# Shaping a Minibinder for a DUF2141 Domain

The binder covers a surface of a DUF2141 domain-containing protein where strands bearing aromatic and small nonpolar side chains meet loops offering acidic groups, hydrophobic side chains and exposed backbone. The binder itself has 73 residues and three helices.

Target sequence: MTLTLAAAGVNSAELRATIGNVKPQQGKLWVALYDGADAYKAERRFAGQILEALGTEVTAVFVGLPAGHYGIAVFQDRNGDLVLTTNMVGIPSEPYGFSGGATGSAFGPPAFDAFALEVPDGGTVTTRVPLTE

Starting binder: PRLTRAMVEAFFRALRLSWPITGVILTERQFRRAVRNHLEENGLADVEVTDEEYRRLFRRYRREMEAIRRAAQ

Computed backbone of the complex, before any changes:
Amino acid sequence: MTLTLAAAGVNSAELRATIGNVKPQQGKLWVALYDGADAYKAERRFAGQILEALGTEVTAVFVGLPAGHYGIAVFQDRNGDLVLTTNMVGIPSEPYGFSGGATGSAFGPPAFDAFALEVPDGGTVTTRVPLTE
Amino acid sequence: PRLTRAMVEAFFRALRLSWPITGVILTERQFRRAVRNHLEENGLADVEVTDEEYRRLFRRYRREMEAIRRAAQ
């Protein structure tokens, strides 16, 4: 394919996720990016990041993304044990969130559609990921 | 107090929620810390876990994580 859009006719997009309600200086943020409903159901991350909890808002930036639908899931690992701590019935007790402020249901995390966002070819897309209190 | 099956299953549910975000398979040392933290955060700090119980739980953990990783391929 040799269109006027150059050899890389698919322009890599940038997705900027502003993670809010972060508890500053308490552990790290674990960020997962999914690139589709099937990947999400299969628990196959497209990409991930670990960020320092430096303030009440922290931005995760993913670059080089092909056009598509993406979803972001985050938790703040406050005690540093790499586990999203839950109560005895399975409800997380550490901060967590999904892109667009999506929340789970009575039977678990949200479906991909609930937190997916469209990333077009090229440019910069922003979203918010508010963590639970 | 003793470690109960309900406590174990609750902990394994937390592990299951965590792996899709972290992508990390814990070492035994990390696993033992995570078990202790989960109990403490749930007001179960007085529950004793024997060395044999930790090893048994970790073997189950590794088996389950390998199965999950294979299914995700």

All structures and outcomes here are computed predictions, with no affinity measurements behind them. Each mutant is made from, and compared with, the working design, meaning the best sequence so far.

## 1. N37T

Modelling of N37T predicts severely impaired binding. Asn37, in the binder's second helix, hydrogen-bonds to target Asp81. Threonine is shorter and may not reach this partner, although the mutant cannot be placed reliably enough to tell. Asn37 stays.

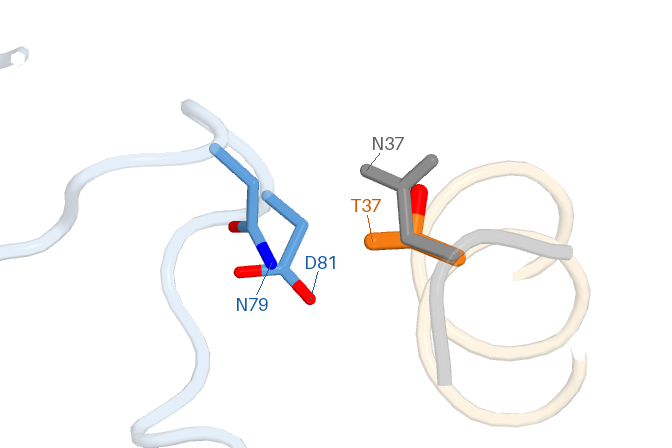
N37T is shown near target Asn79 and Asp81, with the old side chain gray, the new one orange and target residues blue. Here and below, any dashes link polar atoms that lie close in one sampled model; only those that persist from model to model count as bonds in the text.

## 2. N42V

N42V produces far looser predicted binding than the working design. Binder Asn42 hydrogen-bonds to the backbone of target Thr86 and Met88 while resting against Asn87 and Met88. The mutant has no dependable bound structure, but a valine side chain cannot form these bonds, which probably explains the loss.

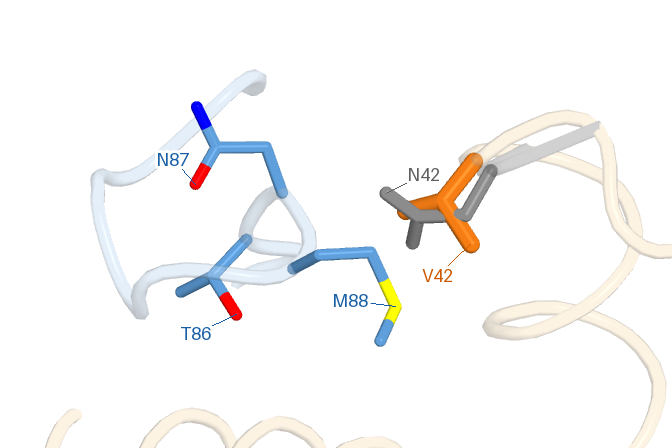
N42V is shown with target Thr86, Asn87 and Met88.

## 3. R33T+A34G+N42I

R33T+A34G+N42I is predicted to be a much worse binder, with an uncertain placement. In the working design's second helix, Arg33 hydrogen-bonds to the backbone of target Asn79, and Ala34 touches target Asp81. Isoleucine removes the polar group at position 42, as valine does, and glycine may destabilize the helix. These effects cannot be separated.

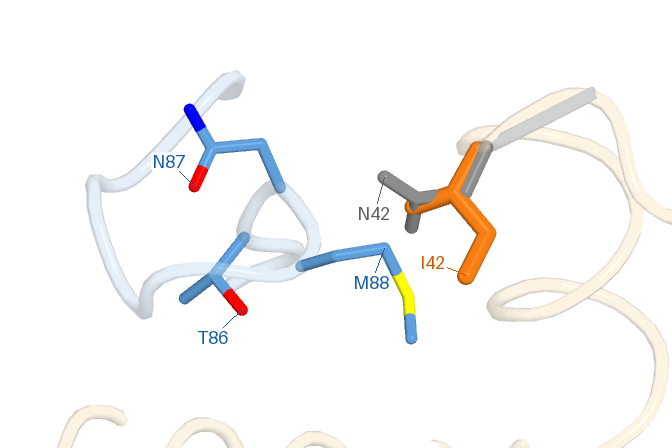
N42I, with the variant laid onto the earlier design's pose, appears beside target Thr86, Asn87 and Met88.

## 4. S18L+T22I+N37R

Computed binding strength for S18L+T22I+N37R is far lower, and no trustworthy complex emerges. Binder Ser18, in the first helix, contacts target Val83 and hydrogen-bonds to the Leu84 backbone, while binder Thr22 lies against target Trp30 and Phe75. Losing the serine hydroxyl, adding bulk or disturbing the bond to target Asp81 could each contribute. The starting sequence remains the working design.

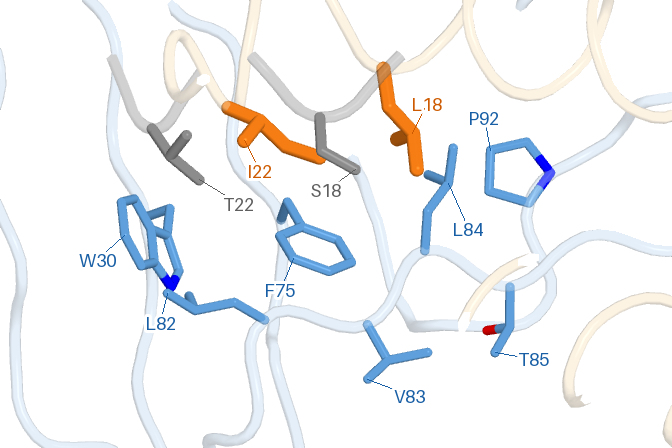
T22I and S18L are shown near target Trp30, Phe75, Val83 and Leu84.

## 5. E41A

The modelled grip of E41A tightens. Binder Glu41, in the second helix, leans on target Thr85, which alanine only grazes. Binder Ala34 also loses contact with target Asp81, so the contacts do not explain the gain. Alanine may stabilize the helix or reduce repulsion near an acidic loop. E41A is carried forward.

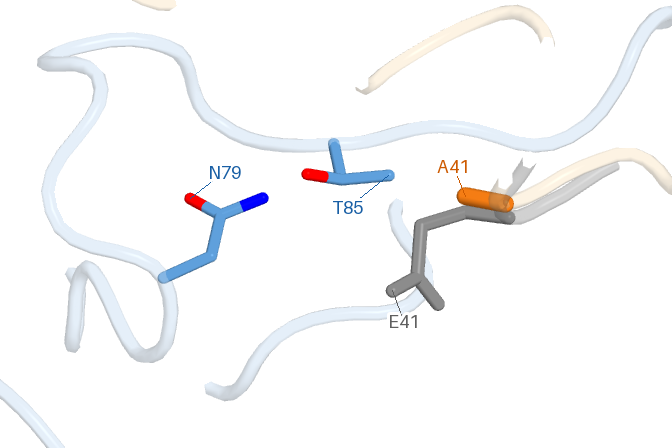
E41A appears beside target Asn79 and Thr85.

## 6. H38A

Frankly, H38A looks like a large step backward in predicted binding. Binder His38, in the second helix, hydrogen-bonds to the backbone and side chain of target Thr86. A methyl group can do neither, a plausible cause of the decline, though the mutant's position on the target is unresolved. His38 stays.

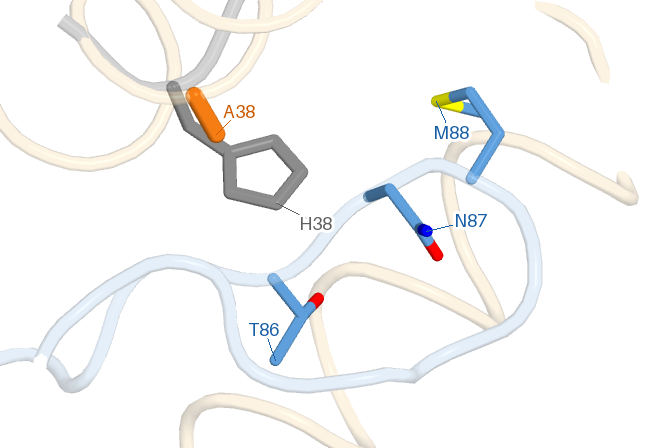
H38A is shown with target Thr86, Asn87 and Met88.

## 7. T22N

For T22N, the model gives impaired binding. The new asparagine keeps contact with target Trp30 and Phe75 and adds a hydrogen bond to the Leu82 backbone. Elsewhere, binder Leu15 meets target Val83, but binder His38 loses its bond to the target Thr86 backbone. That loss, or the cost of burying an amide beside aromatic rings, may outweigh the gains.

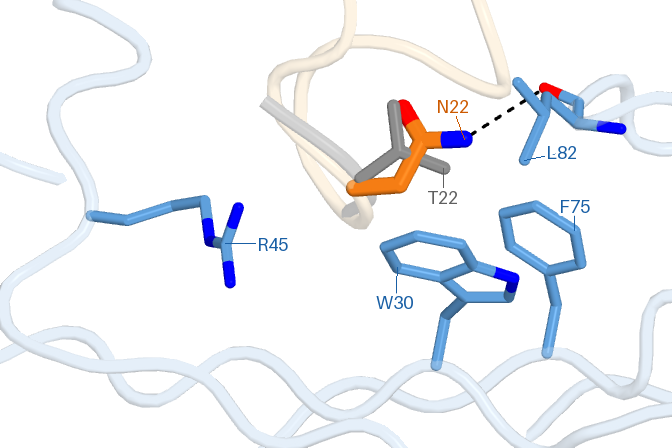
T22N is shown among target Trp30, Arg45, Phe75 and Leu82.

## 8. S18T+W19Y+P20M

S18T+W19Y+P20M, in the binder's first helix, produces much looser computed binding. Thr18 keeps the serine's contacts and adds target Phe75. Met20 retains the backbone hydrogen bond to target Tyr34 and the contact with Glu43, and also reaches Tyr40. Binder Tyr19, however, largely gives up the tryptophan's contact with Glu43.

Binder Leu15 and Ala34 now touch target Val83, while binder His38 trades its bond to the target Thr86 side chain for simple packing. No single mutation can be blamed, and the set is discarded.

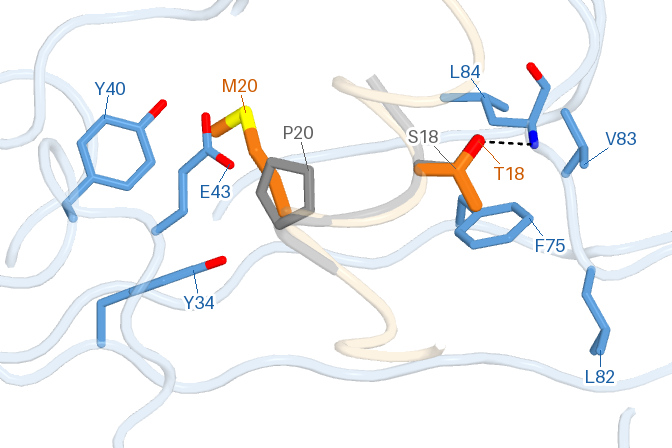
P20M and S18T appear with target Tyr34, Tyr40, Glu43, Phe75, Val83 and Leu84.

## 9. I68R

Against this target, I68R is predicted to be a better binder. Ile68, in the binder's third helix, hardly reaches target Glu43, whereas arginine forms a salt bridge with it. Binder Arg16 loses its own bridge to Glu43, so the gain suggests that position 68 is a favorable place from which to pair that charge. I68R joins E41A in the working design.

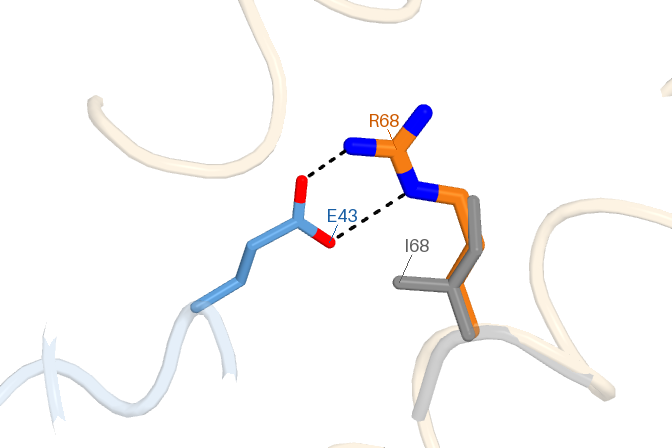
I68R is shown with target Glu43.

## 10. R13F

Predicted binding strength for R13F seems about level with the working design. Binder Arg13, in the first helix, hydrogen-bonds to the backbone of target Met88. Phenylalanine instead lies against target Gly90, and binder Leu15 gains contact with target Val83. The new packing apparently offsets the lost bond. The working design is unchanged.

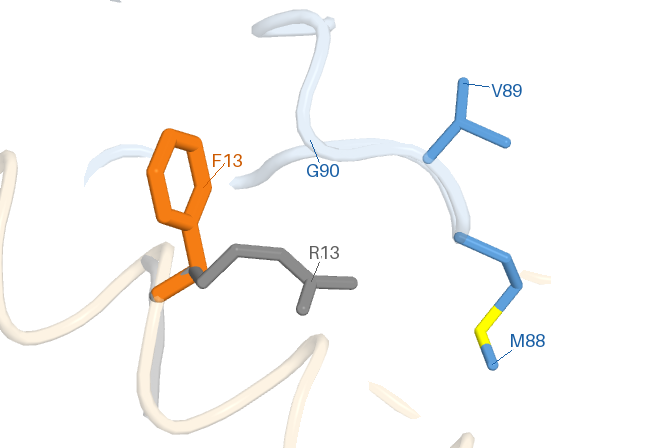
R13F appears beside target Met88, Val89 and Gly90.

## 11. R68N

The computed grip of R68N loosens. Short, neutral asparagine only brushes target Glu43, and the salt bridge disappears. Both isoleucine and asparagine fall behind arginine here, which suggests that reach and positive charge matter more than polarity alone. Arg68 stays.

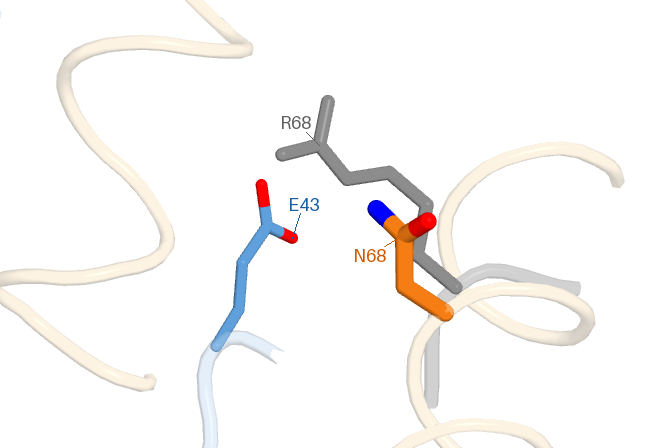
R68N is shown with target Glu43.

## 12. R13F+P20M+V35L

R13F+P20M+V35L looks like an improvement in predicted binding. Binder Phe13 again exchanges the bond to target Met88 for contact with Gly90. Binder Met20 preserves the proline's contacts and adds target Tyr40. Position 35, in the second helix, makes no persistent target contact before or after.

Elsewhere, binder Arg16 regains its bridge to target Glu43, binder Ala72 meets target Arg44, and binder Asn37 loses packing against target Asp81 while keeping its hydrogen bond. Methionine against an aromatic ring is an attractive explanation, since R13F alone is neutral, but neither P20M nor V35L is isolated. All three mutations are carried forward.

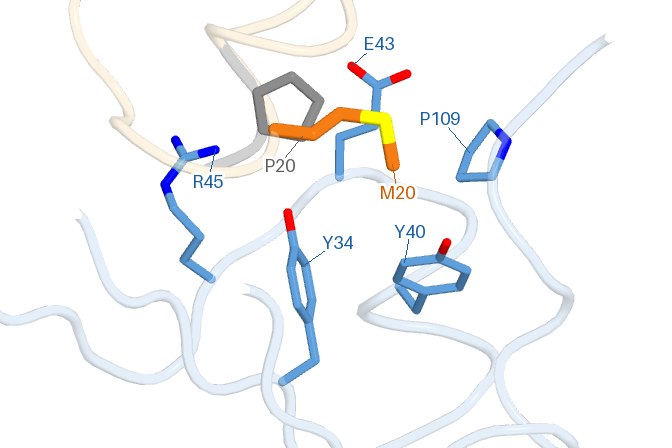
P20M is shown among target Tyr34, Tyr40, Glu43, Arg45 and Pro109.

## 13. M7V+F13L+L17K

Modelling of M7V+F13L+L17K indicates impaired binding. In the binder's first helix, Val7 still contacts target Met88, but Leu13 scarcely reaches target Gly90. Lys17 replaces leucine's packing against target Pro109 with a hydrogen bond to the Gly90 backbone. Binder Trp19 also loses a hydrogen bond to target Glu43, and binder Leu44 leaves target Met88. Reduced nonpolar packing may be responsible, and the set is dropped.

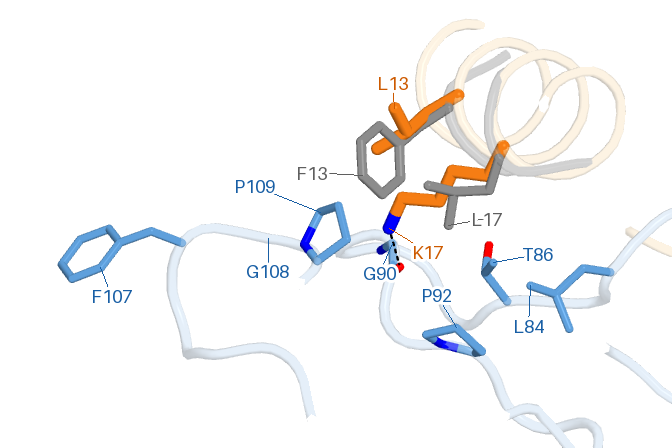
L17K and F13L appear near target Leu84, Gly90, Pro92 and Pro109.

## 14. F13W+Q30R+A72V

F13W+Q30R+A72V produces far looser predicted binding. Binder Trp13 keeps contact with target Gly90, hydrogen-bonds to its backbone and extends to Gly108 and Pro109. Binder Arg30, in the second helix, settles against target Leu82, which glutamine only skims, and binder Val72 still meets target Arg44. The binder's Met20 backbone also bonds to target Arg45, and its Ala34 touches target Val83. These added contacts do not explain the decline, and the working design stands.

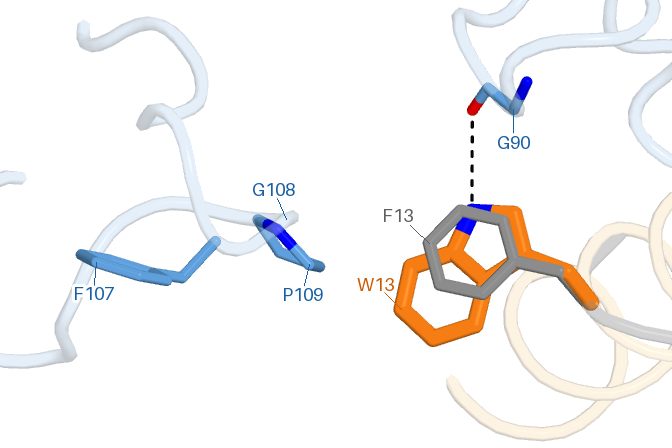
F13W is shown with target Gly90, Phe107, Gly108 and Pro109.

## 15. I21V

I21V is predicted to be about as good a binder as the working design. Binder Ile21, in the first helix, sits on target strand residues Trp30, Ala32, Ala73 and Phe75. Valine keeps these partners and adds Val31, while binder Leu17 gains target Leu84. The patch seems to accept either branched hydrophobic residue. Ile21 stays.

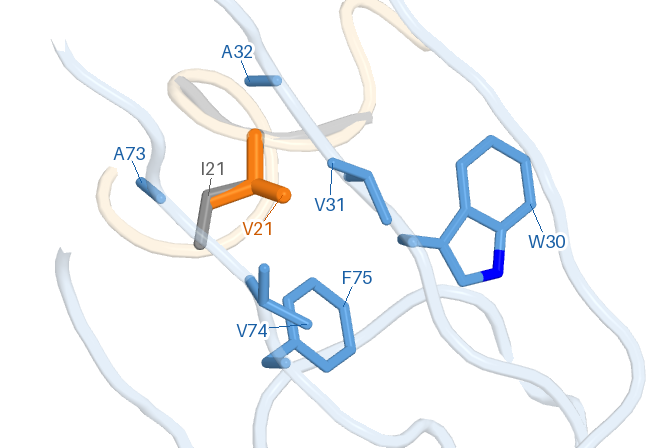
I21V is shown among target Trp30, Val31, Ala32, Ala73, Val74 and Phe75.

## 16. A72Y

Computed binding strength for A72Y is lower. At this position near the end of the binder's third helix, alanine and tyrosine both rest against target Arg44, so the contacts leave the result unexplained. The ring finds no new partner and may be awkward to accommodate. Ala72 stays.

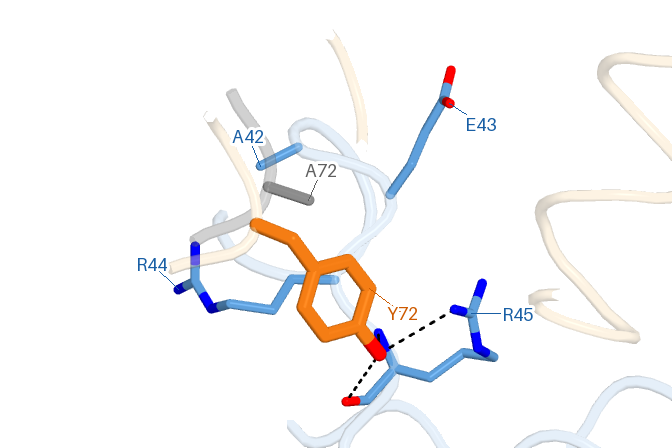
A72Y appears beside target Ala42, Glu43, Arg44 and Arg45.

## What the target favors

The best design overall carries R13F+P20M+V35L+E41A+I68R. It is predicted to bind far better than the start, with a confidently modelled interface.

Final binder: PRLTRAMVEAFFFALRLSWMITGVILTERQFRRALRNHLEANGLADVEVTDEEYRRLFRRYRREMEARRRAAQ

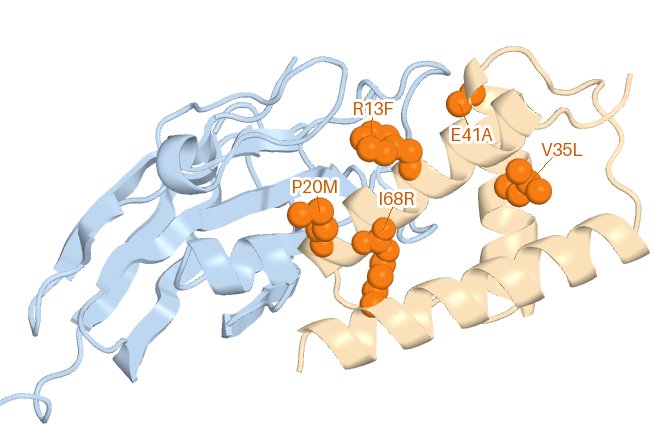
The final complex shows the target in pale blue and the binder in pale orange, with side chains that differ from the start as orange spheres.

The predictions favor a largely nonpolar first helix against the target's aromatic residues. Isoleucine or valine at binder position 21 and threonine at 22 cover target Trp30 and Phe75. Binder Phe13, Leu17 and Met20 extend the packing to target Gly90, Pro109 and Tyr40, respectively, although their support comes from combined mutations, as does the case for keeping Ser18 and Trp19.

Along the target's loops, the predictions favor well-placed polar groups: binder Asn37 for target Asp81, binder Asn42 for the backbone of target Thr86 and Met88, and a long, positive side chain at 68 for target Glu43. Binder His38 is also worth keeping, though it is not among the main contacts in the final model. Alanine suits binder positions 41 and 72.

The predictions disfavor replacing the binder's interface asparagines with branched residues, placing asparagine at 22 or 68, and adding bulk at 72. Extra contacts alone are no assurance of tighter predicted binding.